# Nanobody replacements against a Bradyrhizobium RelE/ParE family toxin

The target was a RelE/ParE family toxin from a type II toxin-antitoxin system of Bradyrhizobium, possibly a single domain of the full protein. The site combined helical surface with a stretch of strand near the N terminus, and mixed hydrophobic side chains with charged ones.

Target sequence: MRPVKLRFAPRARNDIDDIHEYIAERNKRAATAVVRQIRLTCELLARYPRLGRETDMPEVKVFPTSRYPYLIYHRITEQEIIIIHVRDGRRDTPKAGELGT

Starting nanobody sequence: DVQLVESGGGLVQPGGSLRLSCAASGFNVNLYIMGWFRQAPGKEREFIGAISWDGSETYYAISERGRFTISRDNSKNTLYLQMNSLRPEDTAVYYCAAIFLLAVGITDSEGYNYWGQGTLVTVSS

Structures and effects on binding were all computed, not measured, with each outcome taken from how a structure prediction scored the interface. Numbering is sequential along each chain and follows no antibody scheme.

In the starting model, Asn28 of the nanobody's CDR1 hydrogen-bonded to target Asp17, and Leu31 lay against target Ile16, Asp17, His20 and Val35. In CDR2, Trp53 covered target Thr32, Val35 and Arg36, while Asp54 formed a salt bridge with that arginine. Phe100, Leu101 and Leu102 of CDR3 gathered around target Phe8, and binder Asp108 paired with target Lys5. Each trial was built on and compared with the working design, the best variant up to that point.

## CDR3 and CDR2 near target Arg39

Trial 1 changed binder Leu102 to Phe and was inferior by the score. The leucine had touched target Leu6, Phe8, Arg39 and Glu43, and the phenylalanine kept all of these except Phe8. A flat ring probably fitted this spot less well than a branched aliphatic chain.

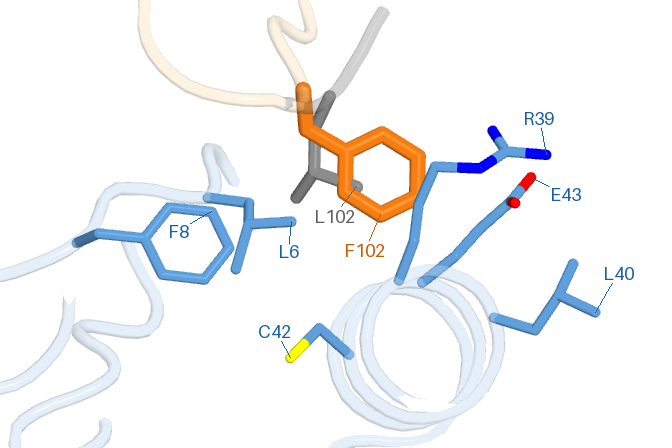
Leu102 to Phe, with the old side chain in gray, the new one in orange and target residues, including Leu6, Phe8, Arg39 and Glu43, in blue. Here and below, any dashes link polar atoms that lie close in one sampled model; a bond that most other predictions lack is treated as absent in the text.

In trial 2, binder Glu57 to Trp proved far inferior by the score. The glutamate had no stable contact with the target at this stage, and the variant could not be placed reliably, so the contacts did not explain the drop.

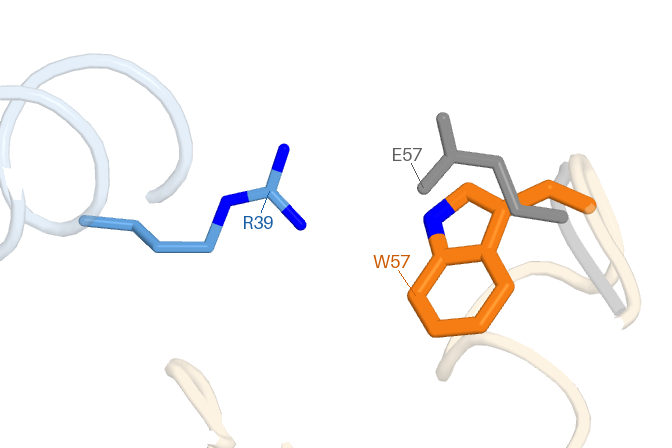
Glu57 to Trp, shown with target Arg39.

Trial 3 combined Leu102 to Trp with Ala103 to Arg in CDR3, and the score rated the pair inferior. The prediction gave no dependable binding mode. Tryptophan may have been too bulky for the leucine's place, or arginine unwelcome where alanine had made no lasting contact, but the effects could not be separated.

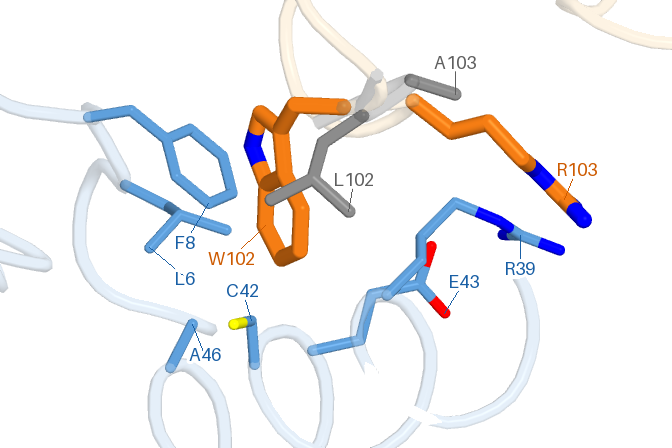
Leu102 to Trp and Ala103 to Arg, with target Leu6, Phe8, Arg39 and Glu43.

## CDR3 around target Arg13

Binder Tyr114 to Gln, in trial 4, was inferior by the score. The tyrosine had not consistently touched the target, yet without it the nanobody's placement became uncertain. It may have supported the shape of CDR3, though the contacts offered no explanation.

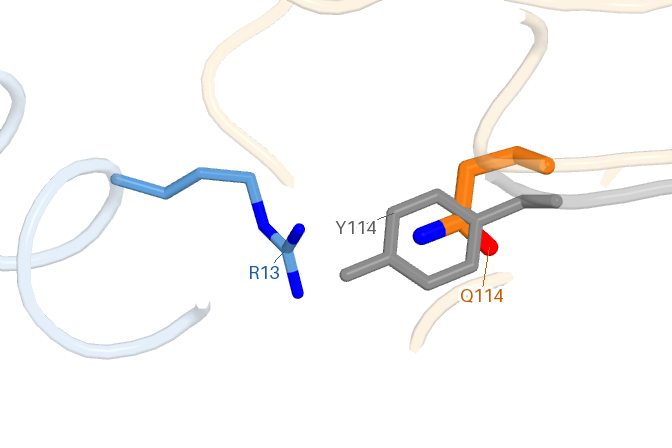
Tyr114 to Gln, shown with target Arg13.

Trial 5 changed binder Asn113 to Asp, which was superior by the score and entered the working design. Asparagine had only grazed target Arg13, whereas aspartate formed a salt bridge with it. Binder Asn30 also came to rest on target His20. The likely benefit was a complementary charge added with almost no change in size.

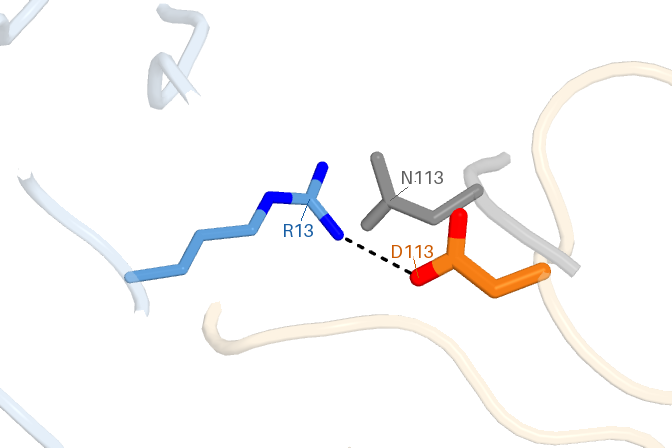
Asn113 to Asp, shown with target Arg13.

With binder Phe100 to Asn, trial 6 came out far inferior by the score. The ring had packed against target Phe8, Arg13 and Ile16, and the variant had no reliable placement. A small polar amide presumably could not cover this largely nonpolar surface.

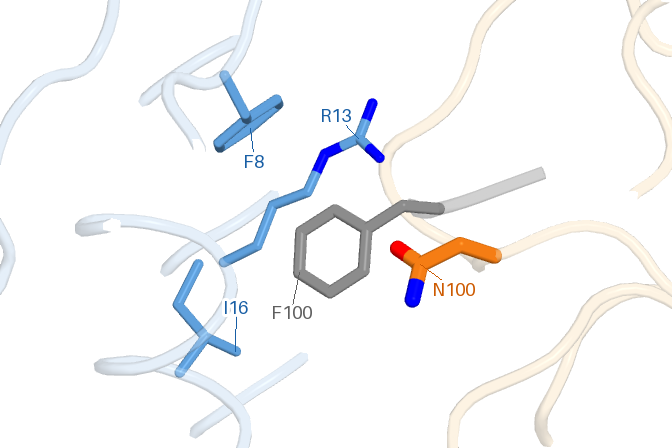
Phe100 to Asn, with target Phe8, Arg13 and Ile16.

## CDR2 against target Val35 and Arg36

In trial 7, binder Trp53 to Phe was far superior by the score and was carried forward. In the working design, tryptophan had reached target Thr32, Val35, Arg36 and Arg39. Phenylalanine kept all but Thr32, which binder Asp54 now touched. The smaller ring may have let CDR2 sit more snugly against the helix.

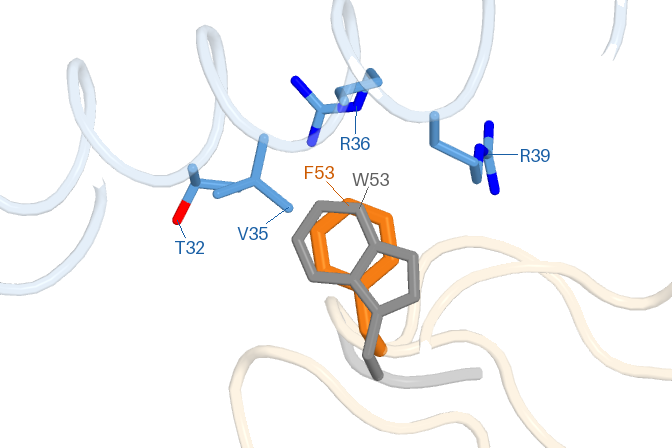
Trp53 to Phe, with target Thr32, Val35, Arg36 and Arg39.

Trial 8 took binder Phe53 to Tyr, with a far inferior result by the score. Tyrosine retained target Arg39 but lost Val35 and Arg36. Since the larger tryptophan had reached both, size alone was an unlikely cause. More plausibly, the site had no room or partner for a hydroxyl at the ring's tip.

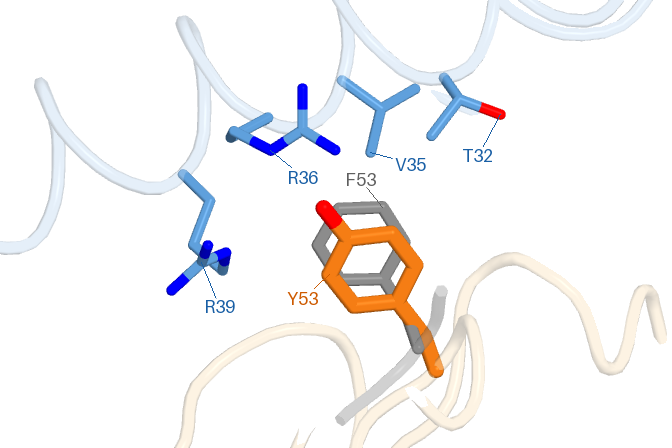
Phe53 to Tyr, with target Thr32, Val35, Arg36 and Arg39.

## CDR3 over target Phe8

The score judged trial 9, binder Leu101 to Ala, far inferior. Leucine had lain against target Phe8 and Arg39, while alanine only brushed Arg39. That arginine also lost its packing with binder Phe53 and a salt bridge it had by then formed with binder Glu57, and binder Leu102 left target Leu6. Leu101 therefore seemed to help hold neighbouring contacts in place.

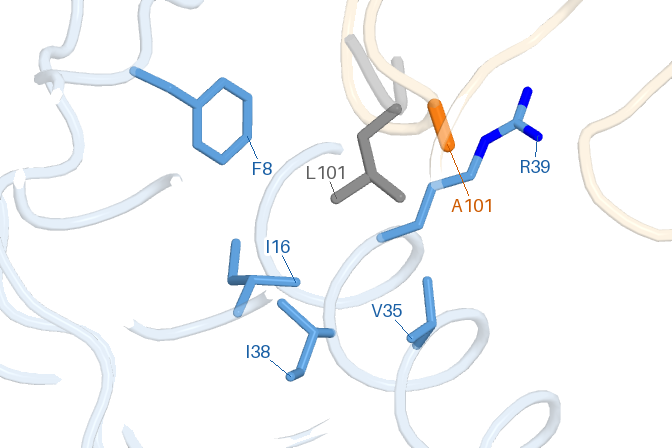
Leu101 to Ala, with target Phe8, Ile16, Val35, Ile38 and Arg39.

Binder Phe100 to Asp, in trial 10, was far inferior by the score. No trustworthy arrangement of the complex emerged. Although target Arg13 was nearby, a negative charge apparently could not substitute for the ring's packing on target Phe8 and Ile16, in keeping with the asparagine result.

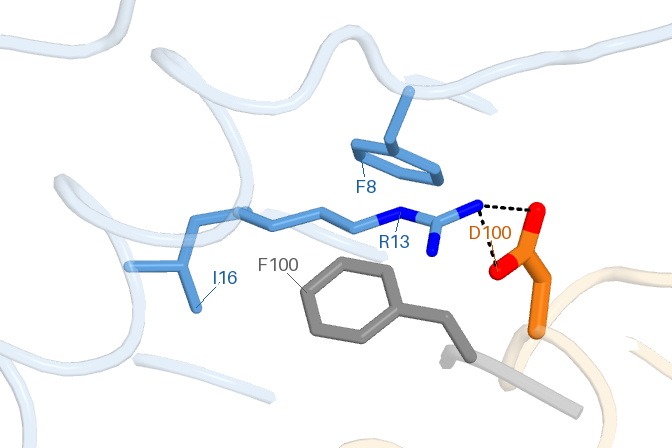
Phe100 to Asp, with target Phe8, Arg13 and Ile16.

Trial 11 changed binder Leu101 to Val and was far inferior by the score. Valine lost target Phe8 and only skimmed Val35 and Arg39, while binder Phe53 traded target Arg39 for Thr32. Hydrophobic character seemed insufficient here without leucine's reach.

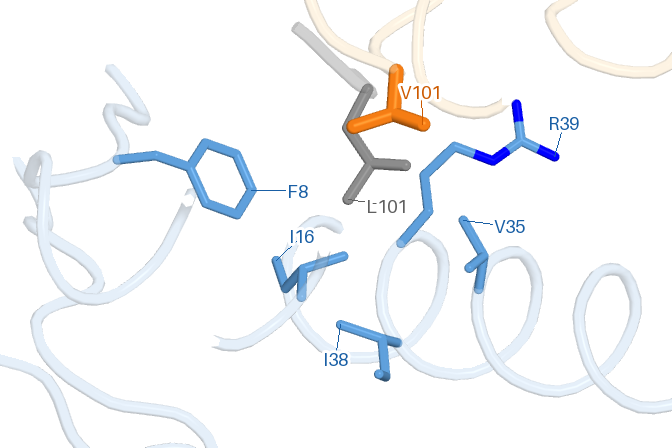
Leu101 to Val, with target Phe8, Ile16, Val35, Ile38 and Arg39.

## Around target Arg13, Arg36 and the strand

In trial 12, binder Tyr32 to Asp gave a design far inferior by the score. A glancing contact with target Arg13 became a salt bridge, but the nanobody shifted. Binder Leu101 gained target Ile16, while in CDR1 Asn28 and Asn30 lost target His20 and Leu31 lost target Val35. The new charge pair probably did not repay the disturbance to CDR1.

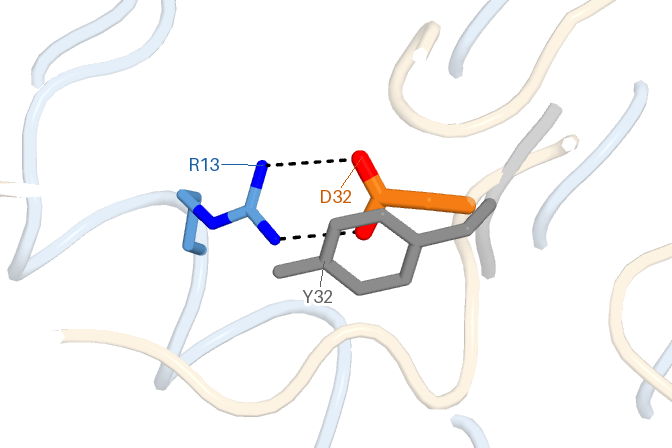
Tyr32 to Asp, shown with target Arg13.

Trial 13, binder Asp54 to Pro, was inferior by the score. Proline gave up the packing on target Thr32 and the salt bridge to Arg36, and binder Phe53 came away from target Val35, Arg36 and Arg39. A new hydrogen bond from the backbone of binder Ala103 to target Glu43 appeared too little to compensate.

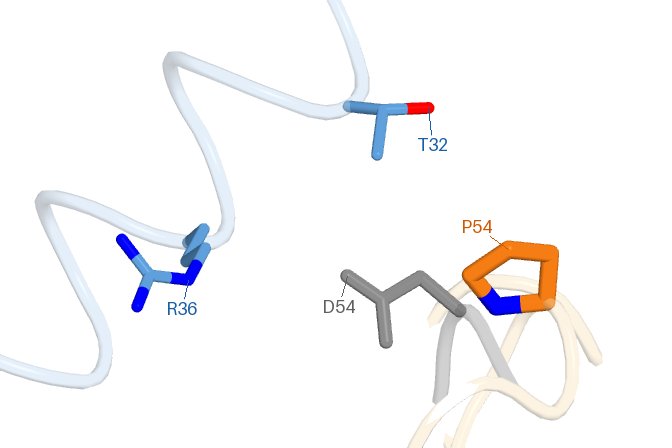
Asp54 to Pro, with target Thr32 and Arg36.

Trial 14 paired Val104 to Asn with Gly105 to Thr in CDR3. The result was superior by the score, and both replacements joined the working design. Where valine had made no stable contact, asparagine packed against target Lys5 and Leu6 and hydrogen-bonded to the Leu6 backbone. Position 105 made no lasting contact before or after. An amide suits exposed strand backbone, but threonine might also have stiffened the loop, so neither replacement could be credited alone.

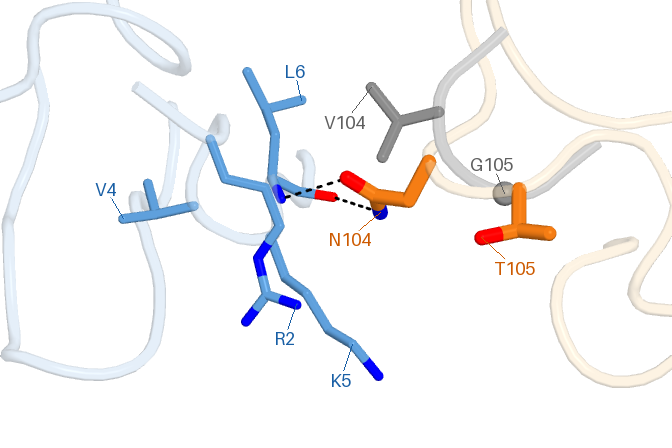
Val104 to Asn and Gly105 to Thr, with target Arg2, Val4, Lys5 and Leu6.

Changing binder Asp113 to Ile in trial 15 left the design inferior by the score. The salt bridge to target Arg13 disappeared, and isoleucine made no steady contact in its place. Together with trial 5, this suggested that the negative charge was what mattered here.

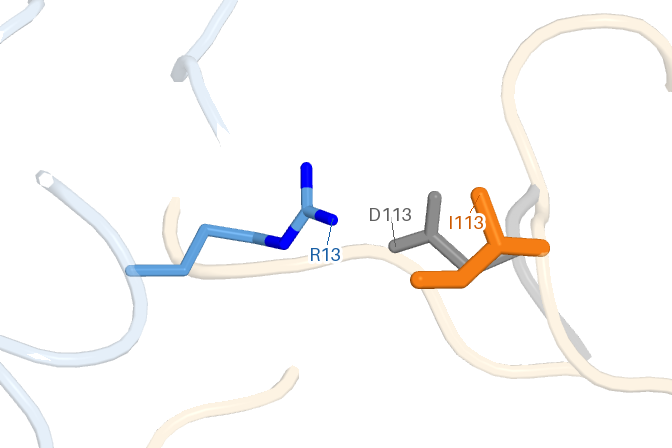
Asp113 to Ile, shown with target Arg13.

## The three CDRs across the helices and target Phe8

Binder Leu101 to Trp, in trial 16, was far inferior by the score. The prediction could not settle the variant on the target. Alanine and valine had seemed too short, and the indole was probably too large for the space by target Phe8 and Arg39.

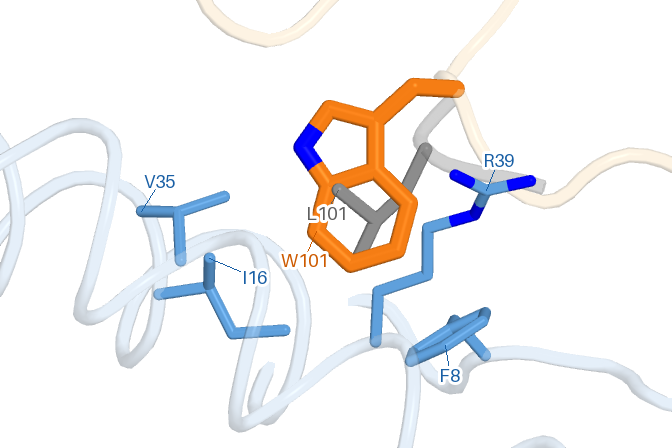
Leu101 to Trp, with target Phe8, Ile16, Val35 and Arg39.

Trial 17 changed binder Leu31 to Tyr, which the score rated far inferior. Leucine had nestled among target Ile16, Asp17, His20 and Val35, whereas the variant's position was uncertain. A longer, rigid side chain with a polar tip may not have fitted there.

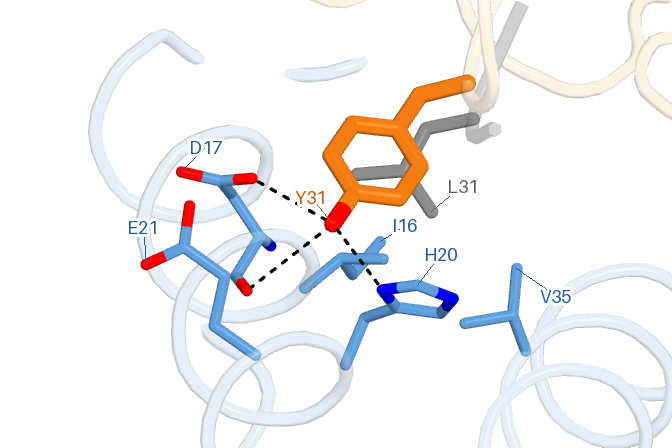
Leu31 to Tyr, with target Ile16, Asp17, His20, Glu21 and Val35.

In trial 18, binder Phe100 to Gln and Leu101 to Lys together were far inferior by the score. No reliable complex was predicted. The pair removed hydrophobic partners of target Phe8 and may have put a positive charge beside target Arg39, although each replacement's share was unknown.

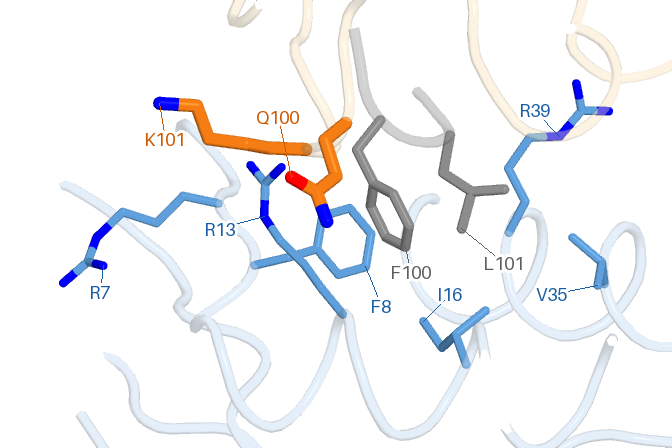
Phe100 to Gln and Leu101 to Lys, laid onto the working design's pose, with target Phe8, Arg13, Ile16 and Arg39.

Trial 19 repeated binder Asp54 to Pro, now alongside Asn104 and Thr105, and was far inferior by the score. Proline kept target Thr32 but lost the salt bridge to Arg36, which binder Glu57 took up. Binder Phe53 moved onto target Thr32 and again left Val35, Arg36 and Arg39. The same loss in both proline trials suggested that the constrained backbone or the missing charge unseated the adjacent ring.

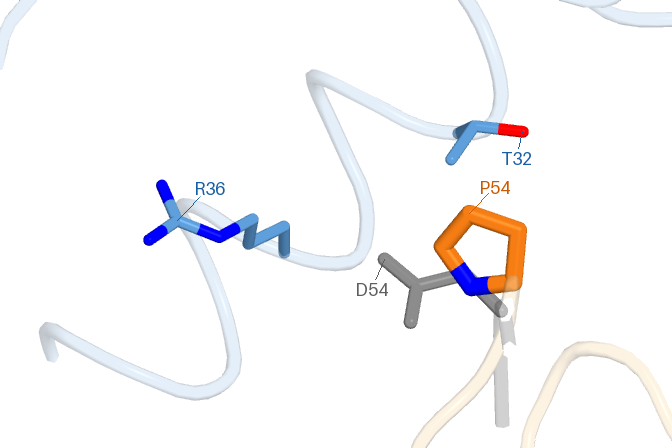
Asp54 to Pro, shown with target Thr32 and Arg36.

## The whole interface

The best design overall came from trial 14 and carried Trp53 to Phe, Val104 to Asn, Gly105 to Thr and Asn113 to Asp. It was far superior to the start by the score, and its interface was predicted with confidence. The starting salt bridge from binder Asp108 to target Lys5 was no longer among its contacts.

Final nanobody sequence: DVQLVESGGGLVQPGGSLRLSCAASGFNVNLYIMGWFRQAPGKEREFIGAISFDGSETYYAISERGRFTISRDNSKNTLYLQMNSLRPEDTAVYYCAAIFLLANTITDSEGYDYWGQGTLVTVSS

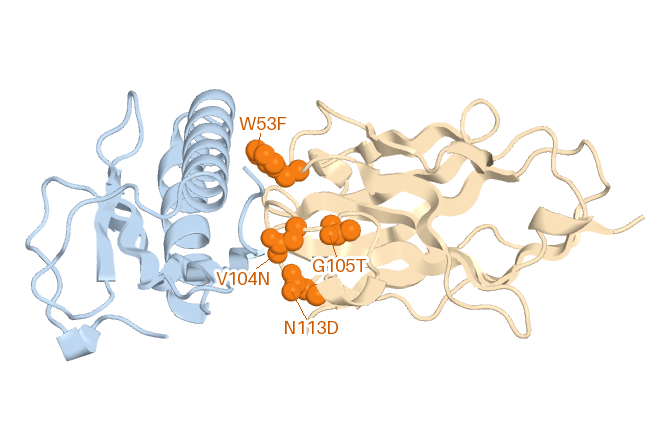
The whole final complex, with the target in pale blue, the binder in pale orange and the side chains that differ from the start as orange spheres.

The predictions favored a closely fitted hydrophobic centre. Binder Phe100, Leu101 and Leu102 surrounded target Phe8, binder Leu31 met target Ile16 and Val35, and binder Phe53 lay on target Val35, Arg36 and Arg39. Leucine outscored every alternative tried at 31, 101 and 102, as did phenylalanine at 53 and 100, though only polar or charged replacements were tried at 100.

Around that centre, they favored acidic binder residues facing the target's arginines: Asp54 for Arg36, Glu57 for Arg39 and Asp113 for Arg13. Amides supplied hydrogen bonds, from binder Asn28 to target Asp17 and His20, and from binder Asn104, tested only with Thr105, to the backbone of target Leu6.

On the binder, the predictions argued against polar residues at 100, shorter side chains at 101, aromatic ones at 31, 57, 101 or 102, a ring hydroxyl at 53, proline at 54 and glutamine at 114. They also disfavored aspartate at 32, where an added salt bridge came at the expense of existing CDR1 contacts.